The target is a lipoyl-binding domain-containing protein from Alphaproteobacteria.

Target sequence: MPIEVLMPALSPTMTEGNLVKWHKAEGDTVSSGDVIAEIETDKATMEVESIEDGILGKILVPEGTDNVKVNELIALILEDGESKADLENYESATPAPKAVEESAPETPAQCLKHKKCLSQHHNPQPRII

Starting binder: PSPHYMNVQMLRGVVRDDGGRIPDMEVVVVNFIDENGRPRMLLLIYKRLGSRETFNLYLLDENLRTLEARELTRSEYYRAVREVLRAYRQ

Predicted complex (target, then binder):
Amino acid sequence: MPIEVLMPALSPTMTEGNLVKWHKAEGDTVSSGDVIAEIETDKATMEVESIEDGILGKILVPEGTDNVKVNELIALILEDGESKADLENYESATPAPKAVEESAPETPAQCLKHKKCLSQHHNPQPRII
Amino acid sequence: PSPHYMNVQMLRGVVRDDGGRIPDMEVVVVNFIDENGRPRMLLLIYKRLGSRETFNLYLLDENLRTLEARELTRSEYYRAVREVLRAYRQ
């Protein structure tokens, strides 16, 4: 199954970003630690690094595209034994969160001081992550 | 161990600040399905401005609304990153 590259969120309030540049082309080898793309918001310019080895099989969002929603599929990376033909009719099977219309959620201050907000005296649920 | 849905992305770069400072920044983004079958996004965010470092965790729901926000210690942050990467490799 190919590796999905999504438009990453840079902050809890980000809903979209601009895809400024692809540092890899379709067919290029990708190694862990390589910069594959550059994204920009009004607050930051960030480089997306690959954590996997593979081949960039398809670019779905071309460079220079503005207003790309967080978690929109932007590229597919082929793993060992996969070919570009495996990407035909590929549909994301990944249920990813989608941005909602404008809302003013604030981070509660009490939650910032609570060590147990995510865990209840157990390891971060390794089977779910 | 059985594979589970988990998408991990790592970003590094320069944060534009209103004060004109350019901090180091790292973001680890994890999209996953929780134990109740619900989509979640975890953000682990490191920022450094000069000698001041901050480490934050955000957990977002299926609509990208914040469920939890917590400042971490350095050791908690790197433990969380290590645990994410270990779970991803399974």
């Amino acid at each position: 199954m190919p590796i999905e590259v999504l438009m990453p969120a840079l902050s809890p309030t980000m809903t979209e970003g601009n895809l400024v540049k692809w540092h890899k082309a379709e067919g290029d080898t990708v190694s862990s630690g390589d910069v594959i793309a550059e994204i920009e918001t009004d607050k930051a310019t960030m480089e997306v690094e690959s954590i996997e080895d593979g081949i960039l099989g398809k670019i779905l969002v071309p460079e220079g595209t503005d207003n790309v929603k967080v978690n929109e599929l932007i590229a597919l990376i082929l793993e060992d034994g996969e070919s570009k033909a495996d990407l035909e009719n590929y549909e994301s099977a990944t249920p990813a969160p989608k941005a909602v219309e404008e809302s003013a959620p604030e981070t509660p201050a009490q939650c910032l001081k609570h060590k147990k907000c995510l865990s209840q005296h157990h390891n971060p649920q390794p089977r779910i992550i | 161990p059985s594979p589970h849905y988990m998408n991990v992305q790592m970003l590094r770069g320069v944060v534009r600040d209103d004060g004109g400072r350019i901090p180091d920044m790292e973001v680890v983004v994890v999209n996953f399905i929780d134990e109740n079958g619900r989509p979640r996004m975890l953000l682990l965010i490191y920022k450094r401005l000069g000698s001041r470092e901050t480490f934050n965790l955000y957990l977002l729901d299926e609509n990208l609304r914040t469920l939890e926000a917590r400042e971490l210690t350095r050791s908690e942050y790197y433990r969380a990153v290590r645990e994410v990467l270990r779970a991803y490799r399974q």

All structures and binding effects described here are computational predictions, with nothing measured in the lab.

## Trial 1: E68R

The binder mutation E68R is predicted to be tolerated, doing about as well as the starting design, which serves as the reference until something beats it. Position 68 lies in the binder's fifth strand, and neither glutamate nor arginine makes lasting contact with the target. The reversed charge probably has little to act on, and it is not kept.

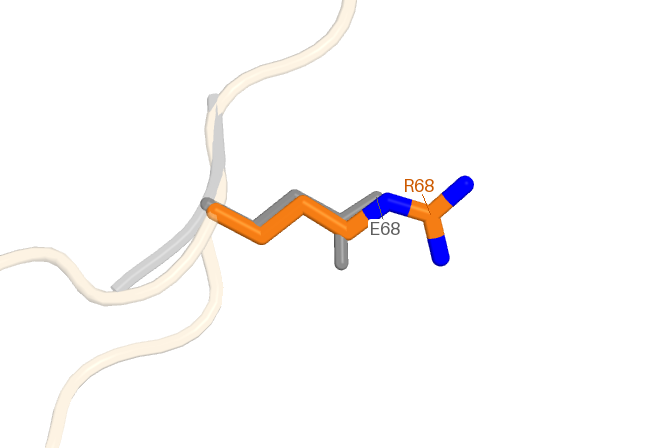
E68R, with the old side chain in gray overlaid on the new pose and the new one in orange; target residues, blue in close-ups, are too distant to appear here. These views use one predicted model apiece and draw its polar contacts as dashes; the text goes by what most predictions agree on, which may be fewer bonds.

## Trial 2: I33W+Y58M

Together, I33W+Y58M are predicted to be damaging. In the reference, I33 in binder strand 2 rests against target P95, whereas the larger tryptophan only grazes it. In strand 4, methionine preserves the contact that Y58 makes with target P12.

Elsewhere, binder P39, L43 and N63 lose their contacts with target P95, P12 and V100, respectively. The fit around both target prolines seems to loosen, though either mutation could be responsible.

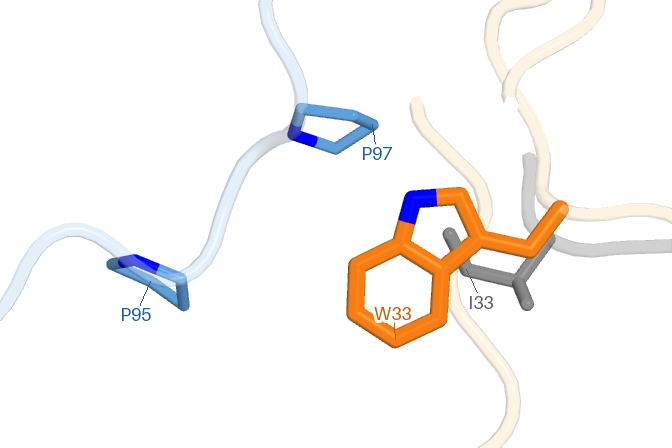
I33W beside target P95 and P97.

## Trial 3: V29A+R70K

The prediction for V29A+R70K is a damaging one. Binder V29, in strand 2, brushes target P8 and A9, and the shorter alanine reaches only A9. Position 70, in strand 5, has no stable partner before or after.

Trimming the valine may leave a gap in the packing, but the contacts explain little. The binder even gains two: a salt bridge from R16 to target E38, and packing between L43 and target A9.

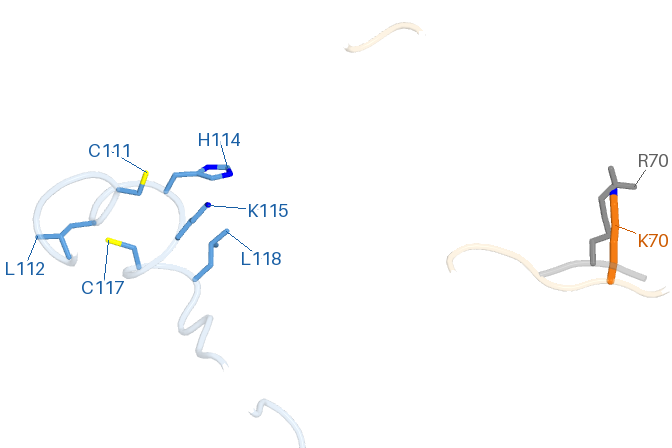
R70K with target C111, L112, H114, K115, C117 and L118.

## Trial 4: M6Y

In binder strand 1, M6Y is predicted to be damaging. Neither side chain engages the target consistently, so the effect looks indirect. Binder Y5 lets go of target T94, and binder P39 of target P95 and P97. New contacts from binder N7 to target L6 and from binder L85 to target I51 apparently fail to make up for the looser hold on that proline-rich target loop.

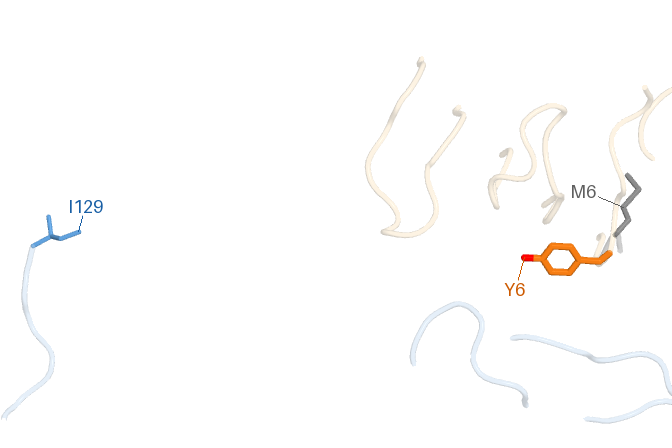
M6Y shown with target I129.

## Trial 5: Y5F+Y88F

Removing two hydroxyl groups with Y5F+Y88F is predicted to be damaging. In binder strand 1, Y5 leans on target T94, while phenylalanine finds no regular partner. In the binder's helix, F88 still lies against target I51 and E52 but cannot form the tyrosine's hydrogen bond to E52. That bond is a plausible source of the loss, although this trial cannot separate the two mutations.

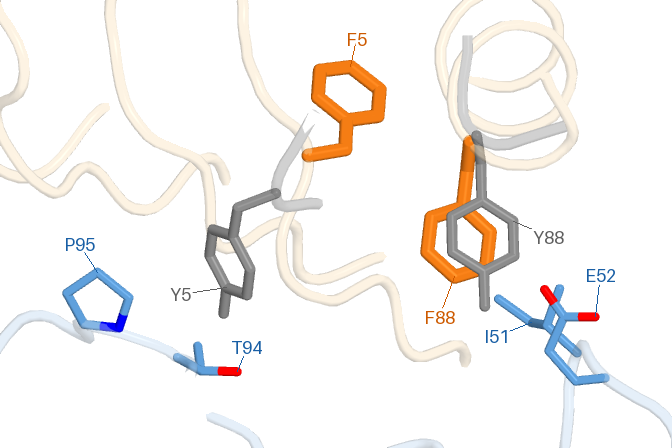
Y5F+Y88F with target I51, E52, T94 and P95.

## Trial 6: R70K

On its own, R70K is predicted to be tolerated, and the reference stays as it is. The swap keeps a positive charge at a strand 5 position that does not engage the target, and the only added contact is between binder L43 and target A9. This points to V29A as the likelier cause of the damage in trial 3.

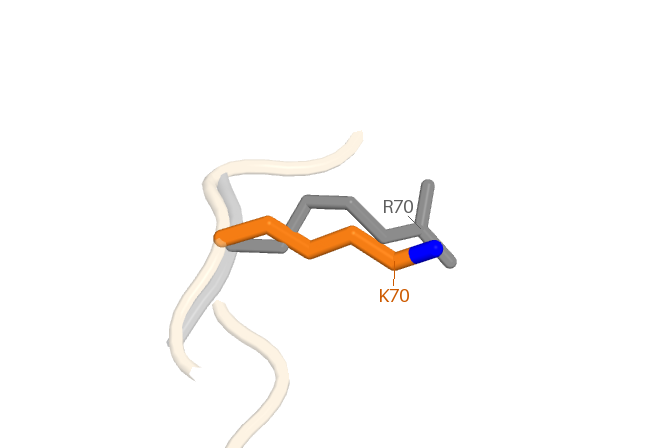
R70K, with the old binder overlaid on the new pose and no target residue near enough to draw.

## Trial 7: N63D+E83S

The pair N63D+E83S comes out as tolerated in the prediction and is not adopted. Binder N63 sits in a loop against target V100, while aspartate only skims V100 and K98, forming no salt bridge with the lysine. Helix position 83 stays clear of the target as either residue. Close packing at position 63 therefore seems dispensable.

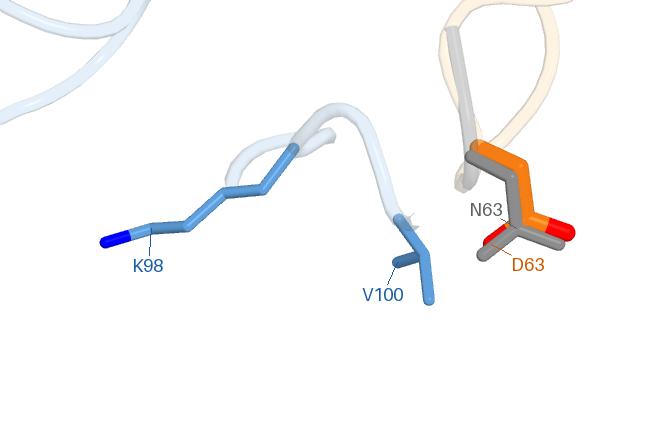
N63D near target K98 and V100.

## Trial 8: Y5A+L57I

Y5A+L57I is predicted to be tolerated, leaving the reference in place. Alanine gives up the tyrosine's contact with target T94, and position 57 in strand 4 has no persistent contact either way. The pose shifts, and binder P39 picks up target A96.

Since the whole ring at position 5 can go without an evident penalty, Y88F becomes the stronger suspect in trial 5, though the altered pose and second mutation leave room for doubt.

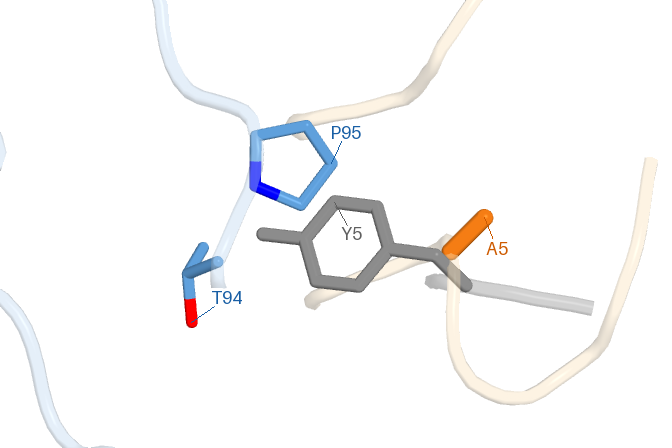
Y5A next to target T94 and P95.

## Trial 9: L11W

Enlarging a strand 1 side chain with L11W is predicted to be damaging. Binder L11 nestles in a hydrophobic patch formed by target P8, L10, I39, M46 and V48. Tryptophan keeps most of these partners but trades L10 for E47. The pose also moves, and binder L43 leaves target P12 while gaining A9. The rigid indole ring suits a greasy site chemically, but it is probably too bulky to fit without displacing the binder.

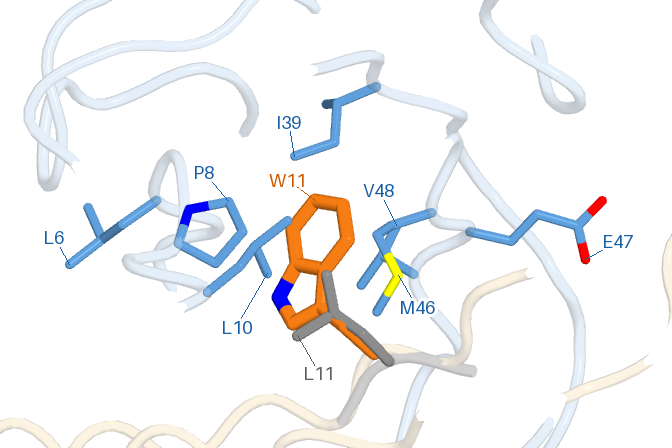
L11W among target L6, P8, L10, I39, M46, E47 and V48.

## Trial 10: M41R

M41R is predicted to be severely damaging. The methionine, in binder strand 3, lies against target A9. Arginine retains that contact and adds a hydrogen bond to target N71.

The losses appear along another target loop. Binder P39 separates from target P97, binder E62 loses its backbone hydrogen bond with target K98, and binder N63 leaves target V100. A long, charged side chain may push this loop away, costing much more than the new hydrogen bond returns.

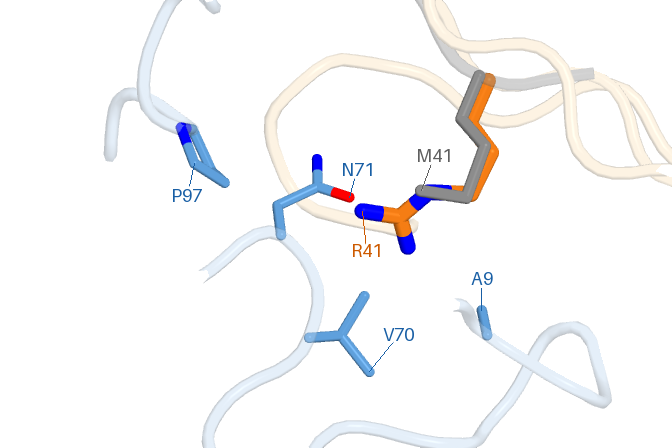
M41R with target A9, V70, N71 and P97.

## Trial 11: L11K

Placing a charge in strand 1 through L11K has a strongly damaging predicted effect. Of the leucine's hydrophobic partners, lysine holds only target P8 and V48. The neighboring binder residue M10 loses its backbone hydrogen bond with target E49, and binder Y88 comes off target I51.

Burying a charge among nonpolar groups is costly, and here it seems to disturb the pairing of binder and target strands. Taken with L11W, this suggests that the site selects for both moderate size and hydrophobicity.

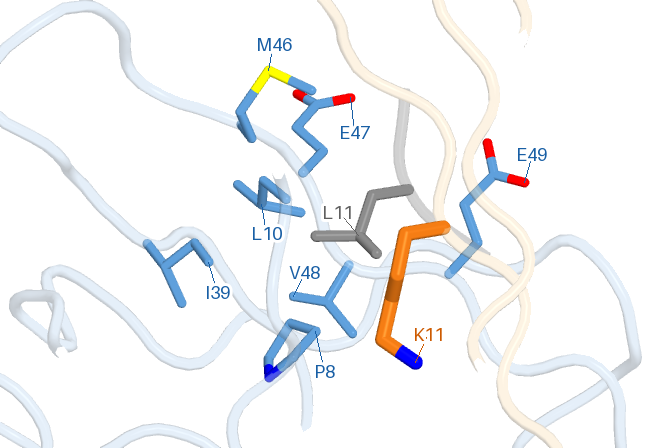
L11K with target P8, L10, I39 and M46 through E49.

## Trial 12: V15E

Further along strand 1, V15E is predicted to be tolerated, so the reference is unchanged. Valine makes only glancing contact with target K43 and A44. Glutamate gives that up without forming a salt bridge to the lysine, while binder V14 gains contact with target M46. The valine's light touch evidently contributes little.

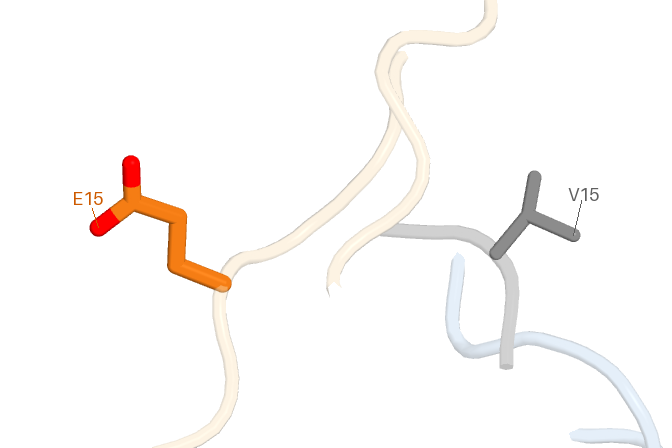
V15E, with the old binder superimposed on the new pose and no target residue within drawing range.

## Trial 13: V15F

At the same position, V15F is predicted to be advantageous, and this design becomes the reference. Like valine, phenylalanine only brushes target K43 and A44. The added contacts lie elsewhere, between binder V27 and target M46 and between binder L43 and target A9.

The aromatic residue may help the binder's sheet settle against the target. The L43 contact is unlikely to be the whole explanation, since it also appears in trials that bring no benefit.

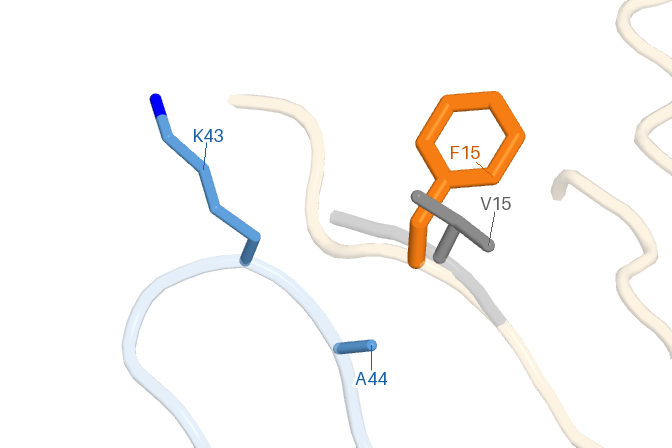
V15F alongside target K43 and A44.

## Trial 14: P39V

Added to the V15F reference, P39V is predicted to be tolerated and is not carried forward. In this reference the strand 3 proline rests on target P97, while valine reaches both P95 and P97. Meanwhile, binder V27 loses target M46. The changes may offset each other, and either compact nonpolar residue appears to suit the target's proline rings.

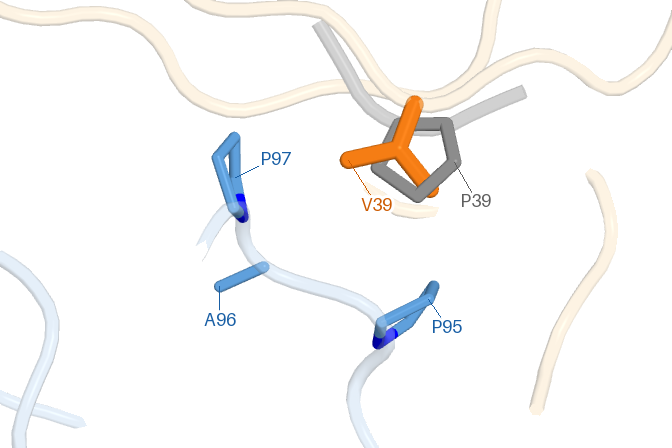
P39V beside target P95, A96 and P97.

## Trial 15: V29K+L60Y

The combination V29K+L60Y is predicted to be damaging. In strand 2, lysine sits more firmly on target P8 than valine does and hydrogen bonds to target N71. In strand 4, tyrosine keeps the leucine's contact with target P12 and adds a hydrogen bond to its backbone.

However, binder Q9 stops packing against target L6, and binder L43 loses target S11 and P12. One or both larger side chains may be making polar contacts at the expense of their neighbors' fit.

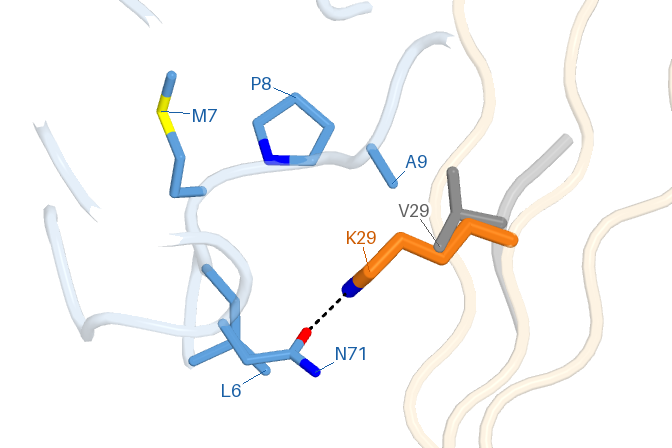
V29K with target L6, M7, P8, A9 and N71.

## Trial 16: R21G+P23G

Introducing two glycines, R21G+P23G, is predicted to be highly advantageous, and both join V15F in the reference. These strand 2 positions have no sustained contact with the target before or after. The one addition is between binder L11 and target E47, which hardly explains so large a gain.

Proline restricts the backbone and lacks the amide hydrogen used in strand pairing, whereas glycine allows many conformations. The pair may relieve strain in the binder, but neither mutation can be credited separately.

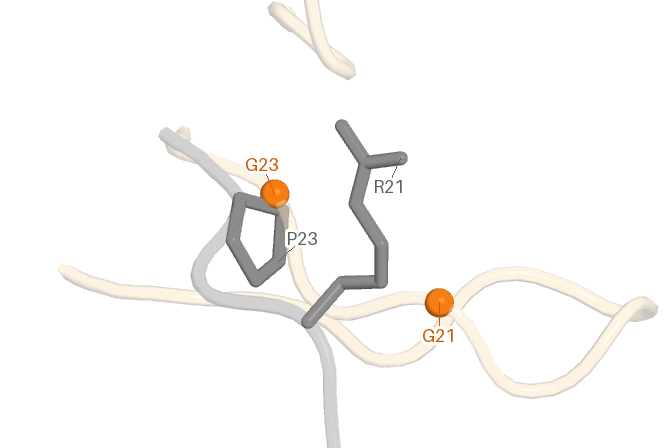
R21G+P23G, with the old binder laid over the new pose and no target residue close enough to show.

## Trial 17: R12M+E26W

Against the updated reference, R12M+E26W is predicted to be damaging. Binder R12, in strand 1, lies along target E49 and forms a salt bridge with it. Methionine loses both interactions, keeping only the backbone hydrogen bond with target E47.

In strand 2, position 26 just grazes target M46 as either residue, though binder M25 next door loses target L10. The missing charge pair is the simplest explanation, but the tryptophan may contribute.

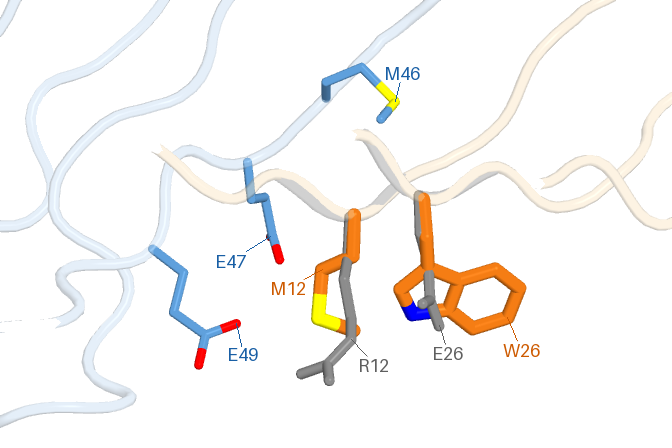
R12M+E26W with target M46, E47 and E49.

## Trial 18: L85A+Y88F

Two helix mutations, L85A+Y88F, prove damaging in the prediction. Alanine removes the leucine's faint contact with target I51. Phenylalanine again stays against target I51 and E52 without the hydrogen bond to E52. Both trials containing Y88F lose this bond and fare worse, which suggests that the hydroxyl matters, although the mutation is never tested alone.

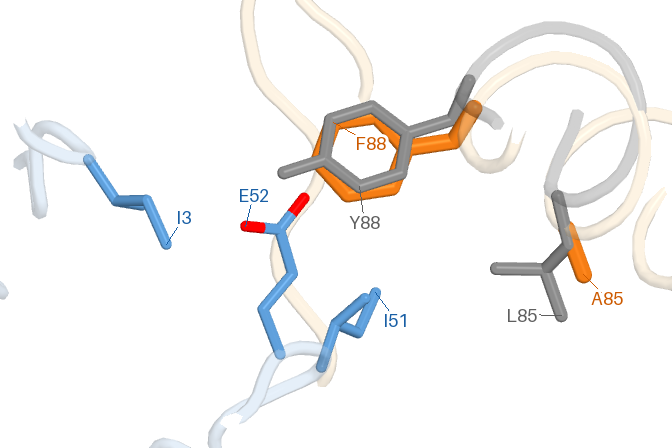
L85A+Y88F near target I3, I51 and E52.

## Trial 19: R40M+L85F

R40M+L85F is predicted to be tolerated and does not replace the reference. Position 40, in strand 3, only skims target P97 with either side chain. In the helix, phenylalanine makes fuller contact with target I51 than leucine does, but binder M10 loses its own contact with I51. One hydrophobic partner may simply be replacing another.

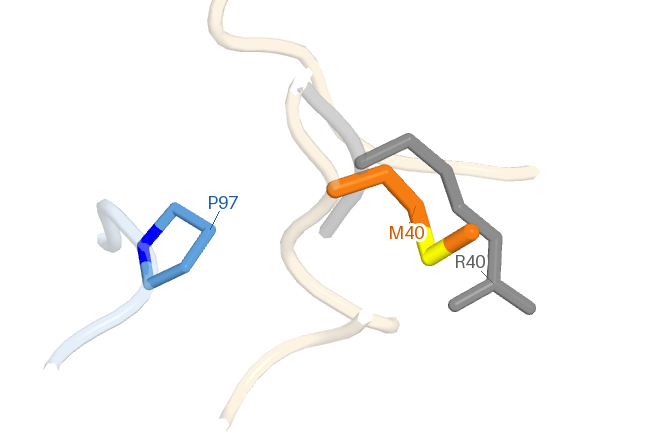
R40M next to target P97.

## The final design

The best design overall carries V15F+R21G+P23G. It is predicted to be a large improvement on the start, and its interface is modelled with confidence.

Final binder: PSPHYMNVQMLRGVFRDDGGGIGDMEVVVVNFIDENGRPRMLLLIYKRLGSRETFNLYLLDENLRTLEARELTRSEYYRAVREVLRAYRQ

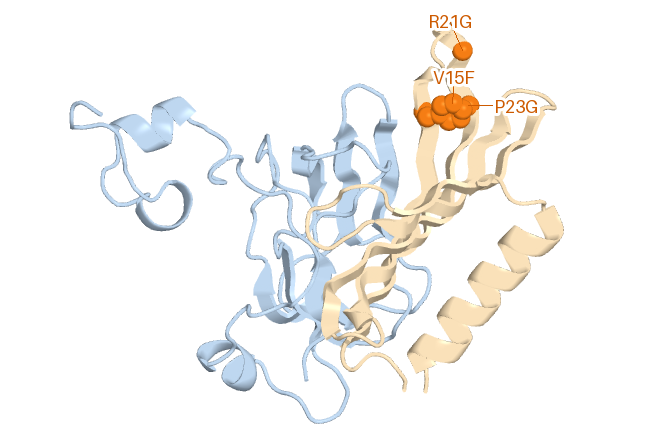
The final complex, with the target in pale blue, the binder in pale orange and V15F+R21G+P23G marked by orange spheres.

## What this target wants

The predictions favor a binder whose first strand pairs with the target, using the backbones of M10, R12, V14 and R16 to bond with target E49, E47, T45 and K43. On that strand, position 11 does best with a medium-sized hydrophobic side chain, with leucine ahead of both tryptophan and lysine. Paired mutations also suggest keeping binder R12 for its salt bridge to target E49, and binder Y88 for its hydrogen bond to target E52.

Around this core, the modelled interface relies on mostly nonpolar packing against two target loops. Binder M41, L43, Y58 and L60 cover target A9, S11 and P12, while binder I33, P39 and L64 meet the stretch from target P95 to A99. The predictions argue against arginine at binder position 41 and, less firmly, against replacing V29. An extra hydrogen bond does not appear worthwhile when the surrounding packing suffers.

The predicted gains come from binder positions with little or no direct contact: phenylalanine at 15 and the glycine pair at 21 and 23. The favored design combines these with an intact core, avoiding excess bulk or charge where the binder meets the target's hydrophobic surfaces.